# Mutating a minibinder against a DUF7793 protein

The target is a bacterial DUF7793 domain-containing protein.

Target sequence: MPVEHMVDEKTGIMRVRRWGEITTHDEEAALKRRNKDPLVVPNIPVIVDCREVDPPETTEVVQYIANQVTALAADLDCGPVAIVVSSDVEYGMARMYMALTHLKHPNTMVFRSNDNALKWLRKQIQKTYSNNPDS

Starting binder sequence: MKEQFYYLYKTLSELSKEFSEENPNNPEIQKIFEDFDKELKEIEEKFEKGDISEEEGLEKLIKAFLEALSKFIKEKRKQ

Structure prediction before any mutation:
């Protein structure tokens, strides 16, 4: 399955792993599994690992965009979102997506390093607790 | 609102600069993003004049960037 999620109960962070060739059907199926998981709570912090997603062929860039929009739309209801990419294409696409969604979800960031993504995400979580200690 | 157009425009301009600077000795990549920058400016001018709506402007920016990325992918694959 080219899209999977897992909630780390120690940190409360959801990890979403995406890899290979991903269809709209794959994204929808993964979202259904995610919506049934009681560990996925509102405003959950998310790290999205796209480092192993196959880059699109030039003739399929439009379909690649449609799949990315579907996948990232699910994250608009989450807390802070860290997106990890490995290729220049994925980096550019993720940066464009951030700009398109900025007004709805400004707490999204793109990284080339999983370690840097986790560091940033932990800082975002700490800010949330500092602002709302009783929540 | 006009804020969304300019936010995307700025982001794509920054990406163009980043990709160009990461490939300083590749004249084909430099040309790809020089042409892209010109197209971005043309789209911005139409939007500022009111010749296109924000939605049309966003669509044109996205299309221009995807075309530049497509050319960039092809060039990177050439060894």
């Amino acid at each position: 399955m080219p899209v999977e999620h897992m909630v780390d109960e120690k940190t409360g962070i959801m990890r979403v792993r995406r890899w290979g060739e991903i269809t709209t059907h794959d994204e929808e199926a993964a979202l259904k599994r995610r919506n049934k998981d009681p560990l996925v709570v509102p405003n959950i912090p998310v790290i999205v690992d796209c480092r192993e997603v196959d880059p699109p062929e030039t003739t399929e860039v439009v379909q690649y965009i449609a799949n990315q929009v579907t996948a990232l739309a699910a994250d608009l209801d989450c807390g802070p979102v860290a997106i990890v990419v490995s290729s220049d294409v994925e980096y550019g696409m993720a940066r464009m997506y951030m700009a398109l969604t900025h007004l709805k979800h400004p707490n999204t960031m793109v990284f080339r390093s999983n370690d840097n993504a986790l560091k940033w995400l932990r800082k975002q979580i700490q800010k949330t607790y500092s602002n709302n200690p009783d929540s | 609102m006009k804020e969304q157009f300019y936010y995307l425009y700025k982001t794509l301009s920054e990406l163009s600069k980043e990709f160009s600077e990461e490939n300083p000795n590749n004249p084909e990549i430099q040309k790809i993003f020089e042409d892209f920058d010109k197209e971005l400016k043309e789209i911005e001018e139409k939007f500022e004049k009111g010749d296109i709506s924000e939605e049309e402007g966003l669509e044109k920016l996205i299309k221009a960037f995807l075309e530049a990325l497509s050319k960039f992918i092809k060039e990177k694959r050439k060894q």

Every structure and outcome here is a computer prediction, and none is a laboratory measurement.

## The binder's first and third helices

Problem: What happens when the starting binder, our first parent sequence, takes two mutations, tyrosine 7 to leucine in helix 1 and phenylalanine 65 to leucine in helix 3?

Solution: Predicted binding is weaker, so the parent sequence stays. Binder Tyr7 rests against target Ala99 and His102, while Leu7 reaches only His102. Binder Phe65 covers target Gly92 and Met96, while Leu65 keeps only Met96. Each smaller side chain covers less surface, and either could explain the loss.

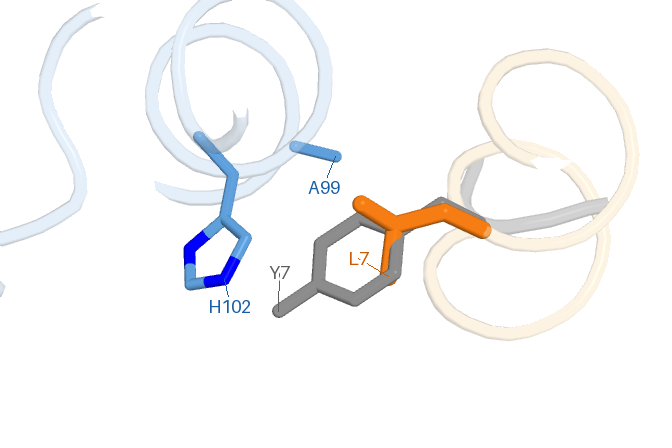
Tyrosine 7 to leucine, with the old side chain gray, the new one orange, and target Ala99 and His102 blue. These views use one predicted model apiece and draw its polar contacts as dashes; the description keeps to bonds found in a majority of the models.

Problem: How does the binder respond to tyrosine 7 to glutamate and leucine 15 to glutamine, both in helix 1?

Solution: It is far less likely to bind, by the model, and the pair is dropped. In the parent sequence, Tyr7 touches target Ala99 and His102, and Leu15 nestles among target Tyr91, Gly92 and Arg95. The mutant cannot be placed reliably, so its contacts are unknown. Polar side chains are costly to remove from water, which may make them poor substitutes here.

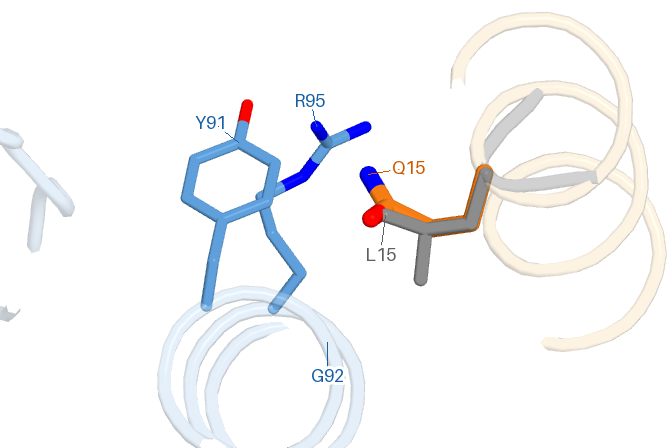
Leucine 15 to glutamine, overlaid on the parent's pose beside target Tyr91, Gly92 and Arg95.

Problem: What does leucine 66 to phenylalanine, in helix 3, do on its own?

Solution: Predicted binding is improved, and this design becomes the parent sequence. Binder Leu66 only grazes target Met93 and Met96. Phe66 lies against target loop residues Pro56, Glu57 and Thr58 and helical residues Thr59, Val62 and Met93. The broad ring seems to fill a space that leucine cannot span. Elsewhere, binder Tyr7 gains a hydrogen bond to target His102, while binder Glu18 loses one to target Tyr91.

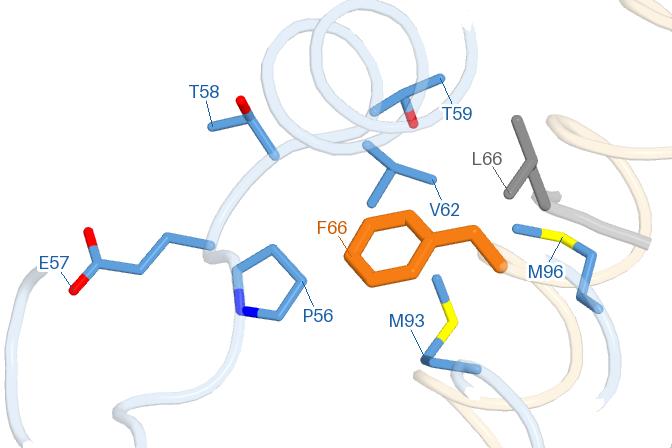
Leucine 66 to phenylalanine, with target Pro56 through Thr59, Val62, Met93 and Met96.

Problem: With Phe66 in place, what follows from isoleucine 62 to valine and phenylalanine 72 to tyrosine in helix 3?

Solution: The design is predicted to bind more weakly and is set aside. Binder Val62 still touches target Met96 but lacks isoleucine's reach to target Leu100. Binder Tyr72 adds a hydrogen bond to the ring's existing contact with target Asp88, yet binder Lys76 loses its salt bridge to that aspartate. A new hydrogen bond may simply displace another interaction.

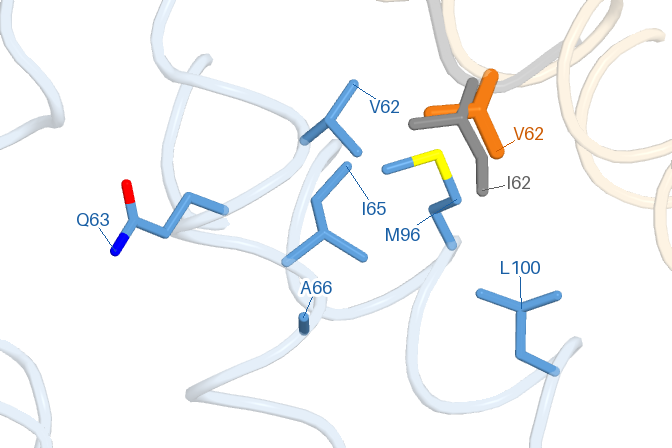
Isoleucine 62 to valine, among target residues including Gln63, Met96 and Leu100.

Problem: Suppose helix 3 takes phenylalanine 66 to threonine and leucine 69 to threonine. What is the effect?

Solution: Predicted binding is reduced, and neither mutation is kept. Of the whole target patch under binder Phe66, Thr66 retains only Val62. Binder Thr69 keeps leucine's contact with target Met93 and adds Val89. Losing the ring is the likelier cause, although the two mutations are not separated.

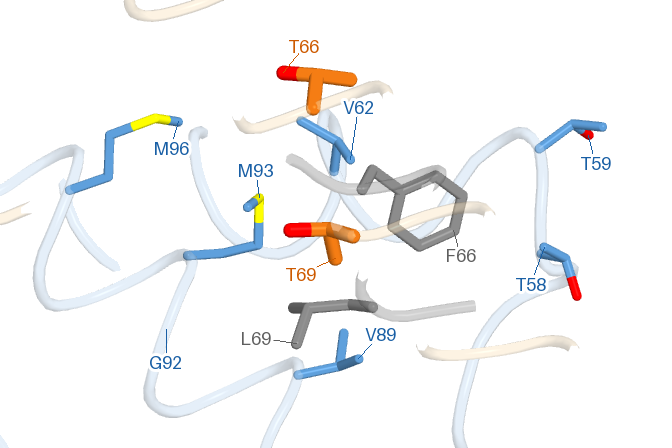
Phenylalanine 66 to threonine and leucine 69 to threonine, near target Thr59, Val62, Val89 and Met93.

## The polar rim and the surface around target Gly92

Problem: How do glutamate 18 to glutamine in helix 1 and glutamate 59 to lysine in helix 3 affect the design?

Solution: Predicted binding is essentially unchanged, and the parent sequence stands. Binder Gln18 gives up glutamate's salt bridge with target Arg95, while Lys59 leans on target Gln63 as Glu59 does. That bridge appears dispensable, perhaps because binder Glu14 also pairs with the same arginine.

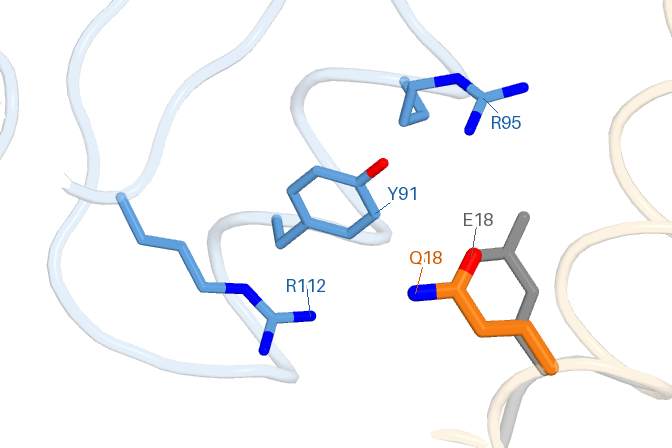
Glutamate 18 to glutamine, with target Tyr91, Arg95 and Arg112.

Problem: What comes of phenylalanine 65 to histidine together with serine 70 to glutamine, both in helix 3?

Solution: Predicted binding is stronger, and both mutations enter the parent sequence. Binder His65 preserves the ring's contacts with target Gly92 and Met96 and adds a hydrogen bond to the glycine's backbone. Binder Gln70 just brushes target Glu57, whereas Ser70 has no lasting contact. Binder Glu22 also gains a salt bridge to target Arg112, and the backbone of binder Glu59 bonds to target Gln63. Glycine leaves its backbone accessible, which may suit histidine, but neither mutation can take sole credit.

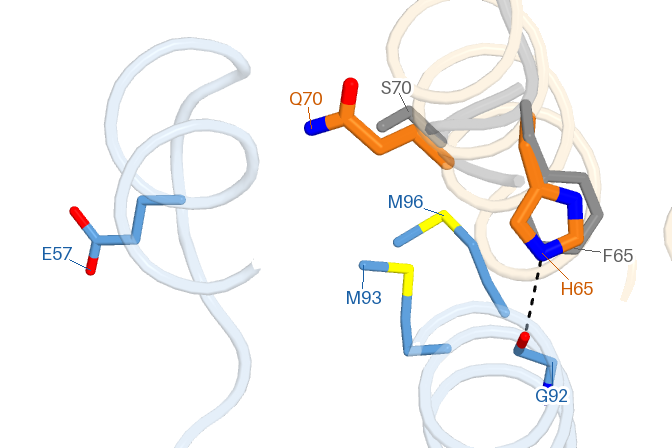
Phenylalanine 65 to histidine and serine 70 to glutamine, with target Glu57, Gly92, Met93 and Met96.

Problem: What would you expect from glutamate 3 to lysine in helix 1 and isoleucine 73 to alanine in helix 3?

Solution: The design is about as likely to bind, by the model, and is not adopted. Either residue at binder position 3 only skims target Leu103. Binder Ala73 loses most of isoleucine's contact with target Val89, suggesting that this contact contributes little.

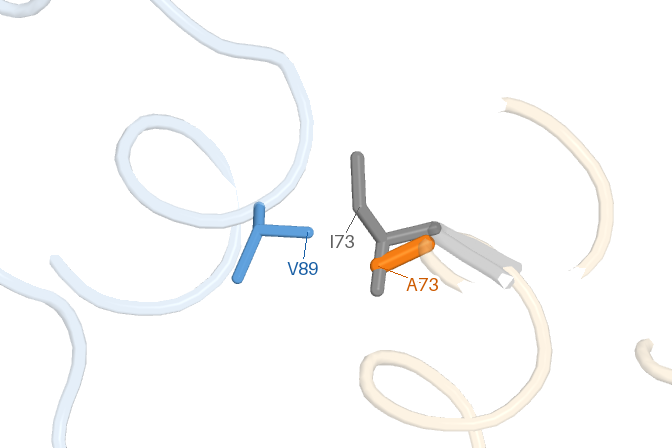
Isoleucine 73 to alanine, beside target Val89.

Problem: What does a single charge reversal in helix 1, glutamate 22 to lysine, do?

Solution: The mutation is computed to be roughly neutral, so Glu22 stays. Binder Glu22 pairs with target Arg112 but sits near the negative target Asp88. Lys22 pairs with the aspartate and sits near the positive arginine, while binder Lys76 loses its own bridge to the aspartate. Either charge meets one attraction and one repulsion, which plausibly explains the tie.

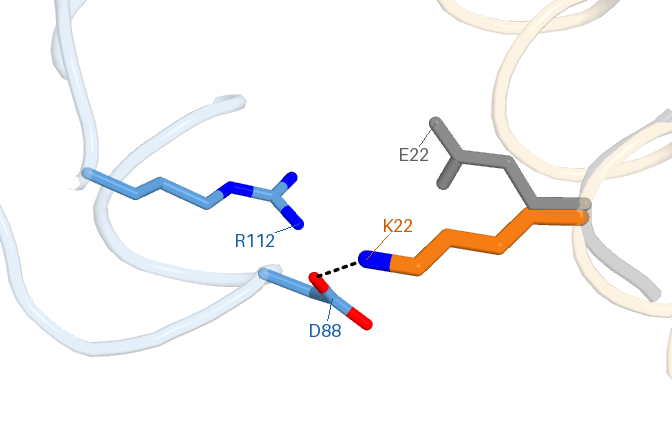
Glutamate 22 to lysine, with target Asp88 and Arg112.

## Along the target helix from Asp88 to Leu103

Problem: How does helix 3 take isoleucine 62 to glutamine combined with histidine 65 to tyrosine?

Solution: Predicted binding is much weaker, and both are discarded. Binder Ile62 touches target Gln63 and Met96, whereas Gln62 touches target Met96 and Leu100. Binder Tyr65 retains histidine's contacts, including the hydrogen bond. Elsewhere, binder Leu8 and Leu15 lose touch with target Met96 and Gly92, respectively. An amide on a greasy surface, a longer ring nudging helix 1, or both could be responsible.

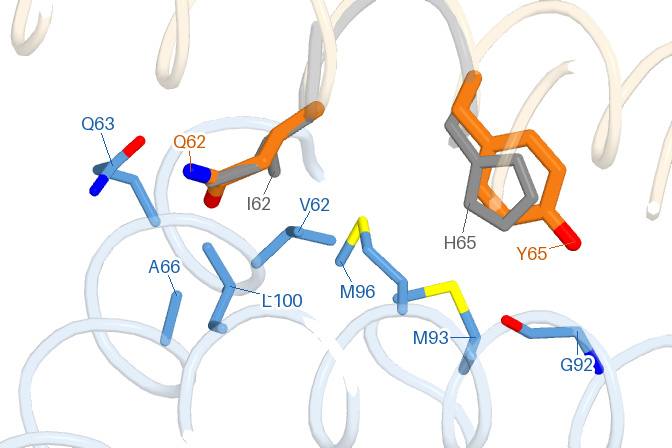
Isoleucine 62 to glutamine and histidine 65 to tyrosine, near target Gln63, Gly92, Met96 and Leu100.

Problem: What if the same helix instead carries isoleucine 62 to phenylalanine and phenylalanine 72 to valine?

Solution: This pair is computed to be strongly unfavorable, and the parent sequence remains. Binder Phe62 adds target Val62 and Ala66 to isoleucine's contacts, but the hydrogen bond from binder Glu59 to target Gln63 disappears. Binder Val72 loses the ring's contact with target Asp88 and scarcely reaches Val89. Crowding at one site or lost coverage at the other may outweigh the extra contacts.

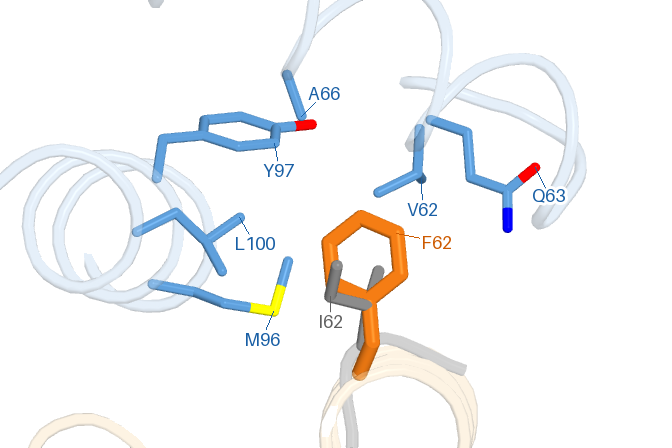
Isoleucine 62 to phenylalanine, with target Val62, Gln63, Ala66, Met96, Tyr97 and Leu100.

Problem: Where do tyrosine 7 to isoleucine in helix 1 and glutamate 59 to asparagine in helix 3 leave the design?

Solution: Predicted binding stays about level, and the pair is not carried forward. Binder Ile7 loses tyrosine's hydrogen bond to target His102, still touches target Ala99 and His102, and adds Leu103. Binder Asn59 keeps the backbone hydrogen bond to target Gln63 but no longer rests against it. Gains and losses may roughly cancel.

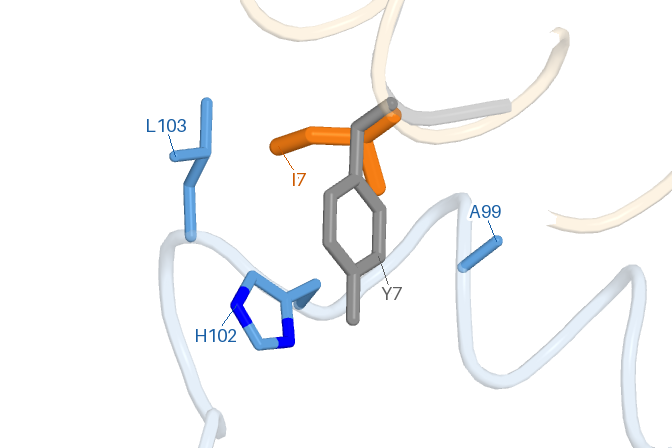
Tyrosine 7 to isoleucine, with target Ala99, His102 and Leu103.

Problem: What results from moving a ring along helix 3, through phenylalanine 66 to methionine and leucine 69 to phenylalanine?

Solution: The design is predicted to bind far more weakly and is rejected. Binder Met66 keeps only target Met93, abandoning the loop. Binder Phe69 adds target Asp88 and Val89 to leucine's contacts with target Gly92 and Met93, while binder Glu59 parts from target Gln63. A ring one turn away apparently cannot replace the ring at position 66.

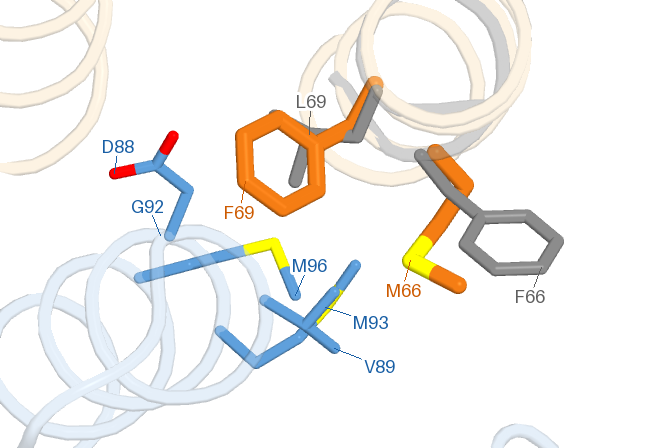
Phenylalanine 66 to methionine and leucine 69 to phenylalanine, with the old binder overlaid on the new pose near target Asp88, Val89, Gly92, Met93 and Met96.

Problem: How does tyrosine 7 to isoleucine fare alongside histidine 65 to phenylalanine?

Solution: There is little change in predicted binding, so the parent sequence is retained. Binder Ile7 again trades a hydrogen bond to target His102 for contact with Leu103. Binder Phe65 still covers target Gly92 and Met96 but cannot bond to the backbone. Histidine's hydrogen bond therefore looks nonessential, although Ile7 could be masking its loss.

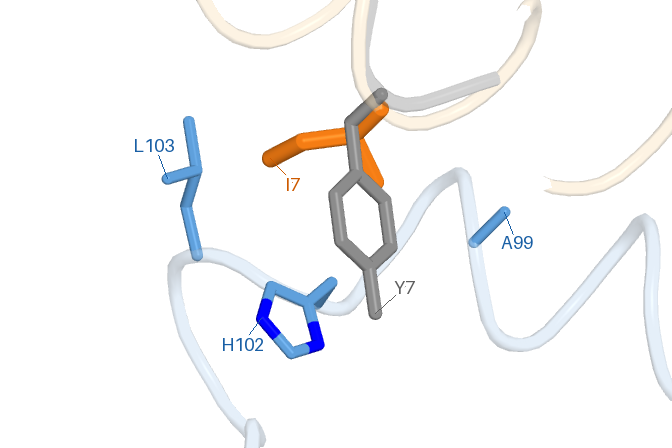
Tyrosine 7 to isoleucine, beside target Ala99, His102 and Leu103.

Problem: And how does tyrosine 7 to isoleucine fare alongside isoleucine 73 to lysine?

Solution: This design is predicted to bind more tightly and becomes the parent sequence. Binder Ile7 makes the same trade as before, and Lys73 touches target Val89 just as Ile73 does. Lysine's hydrocarbon stem can pack while its charged tip stays in water. Since the other Ile7 designs are neutral, Lys73 or the combination may matter, but the contacts do not explain the gain.

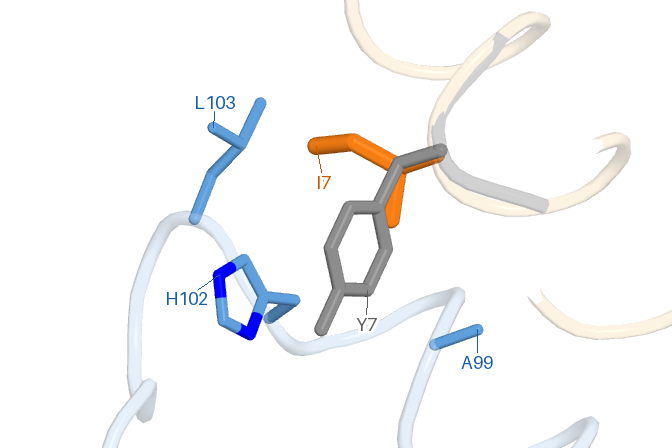
Tyrosine 7 to isoleucine, shown against target Ala99, His102 and Leu103.

## The target's Pro56 loop and the neighboring helices

Problem: What is the effect of phenylalanine 66 to methionine with phenylalanine 72 to histidine in helix 3?

Solution: Predicted binding is reduced, and both phenylalanines stay. Binder Met66 touches target Thr58, Val61, Val89 and Met93 but misses the ring's target partners Pro56, Glu57, Thr59 and Val62. Binder His72 remains against target Asp88 and adds a hydrogen bond, while binder Glu59 and Ile62 both lose target Gln63. A flexible chain probably fits beside the loop less well than a flat ring, though His72 may share the blame.

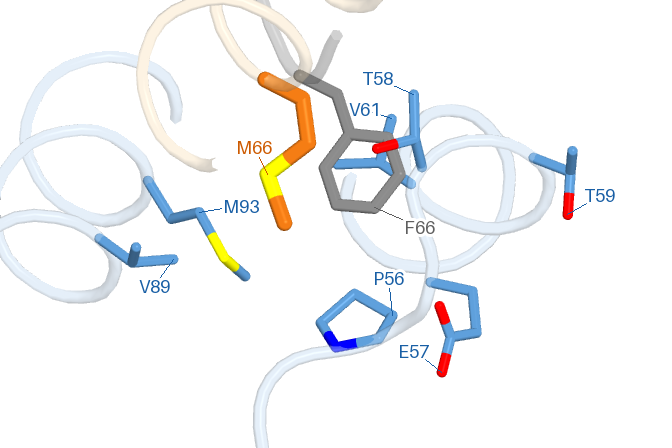
Phenylalanine 66 to methionine, with target Pro56 through Thr59, Val61, Val89 and Met93.

Problem: What happens when glutamate 59 to glutamine removes a charge from helix 3?

Solution: Predicted binding is effectively unchanged, and Glu59 is kept. Both residues rest on target Gln63 and hydrogen-bond to it through the binder's backbone. Neither interaction requires a charged side chain, which likely explains the tolerance.

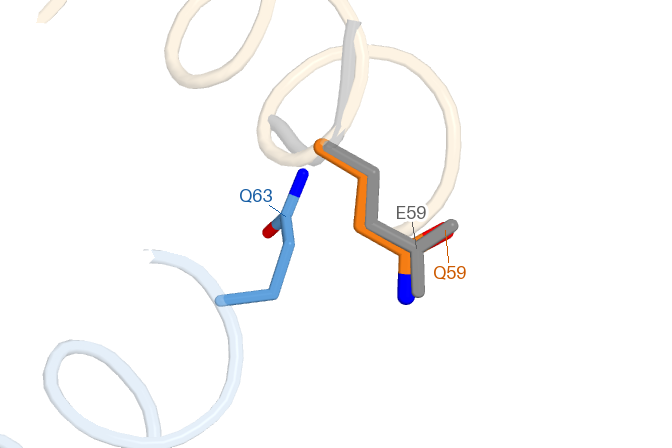
Glutamate 59 to glutamine, beside target Gln63.

Problem: How does helix 1 respond to isoleucine 7 to asparagine and leucine 15 to glutamate?

Solution: The design is much less likely to bind, by the model, and is dropped. Binder Asn7 replaces isoleucine's packing with hydrogen bonds to target His102 and the Ala99 backbone. Binder Glu15 keeps target Gly92 but loses Tyr91 and Arg95, forming no salt bridge with the arginine. Binder Leu12 also loses target Met96. The new hydrogen bonds seem unable to repay the lost nonpolar contact, though neither mutation is tested alone.

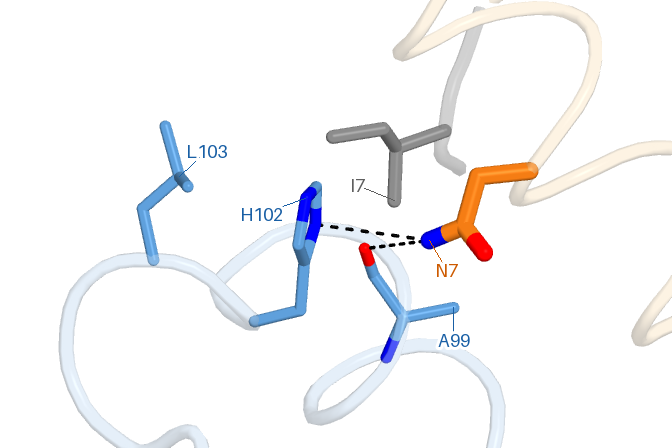
Isoleucine 7 to asparagine, with target Ala99, His102 and Leu103.

## The whole interface

The best design carries tyrosine 7 to isoleucine, phenylalanine 65 to histidine, leucine 66 to phenylalanine, serine 70 to glutamine and isoleucine 73 to lysine. Its predicted binding is much stronger than the starting binder's, and its interface is modelled with confidence.

Final binder sequence: MKEQFYILYKTLSELSKEFSEENPNNPEIQKIFEDFDKELKEIEEKFEKGDISEEEGLEKLIKAHFEALQKFKKEKRKQ

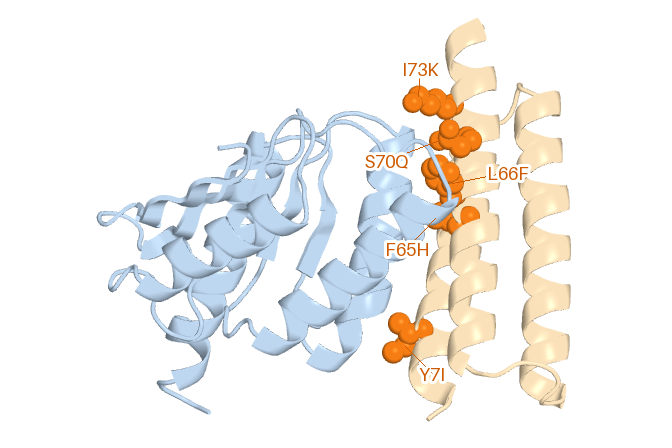
The final complex, with the target pale blue, the binder pale orange, and side chains that differ from the start as orange spheres.

The predictions most clearly favor phenylalanine at binder position 66, spanning the target's Pro56 loop, Val62 and Met93. It helps on its own, and every design that replaces it has weaker predicted binding.

Paired mutations give less direct support to binder Leu15 against target Tyr91, Gly92 and Arg95, Ile62 against target Met96, Leu69 against target Met93, and Phe72 against target Asp88. They also favor isoleucine or tyrosine at binder position 7, beside target Ala99 and His102, and histidine or phenylalanine at position 65, over target Gly92.

Around this core, binder Glu14 and Glu18 pair with target Arg95, and binder Lys76 with target Asp88. Binder positions 3, 18, 22 and 59 tolerate changes in charge, and position 73 accepts several side chains, with lysine in the best design. The predictions argue against making binder positions 7 and 15 polar together, resizing Ile62 or making it polar, and giving up snug nonpolar contact for an extra hydrogen bond.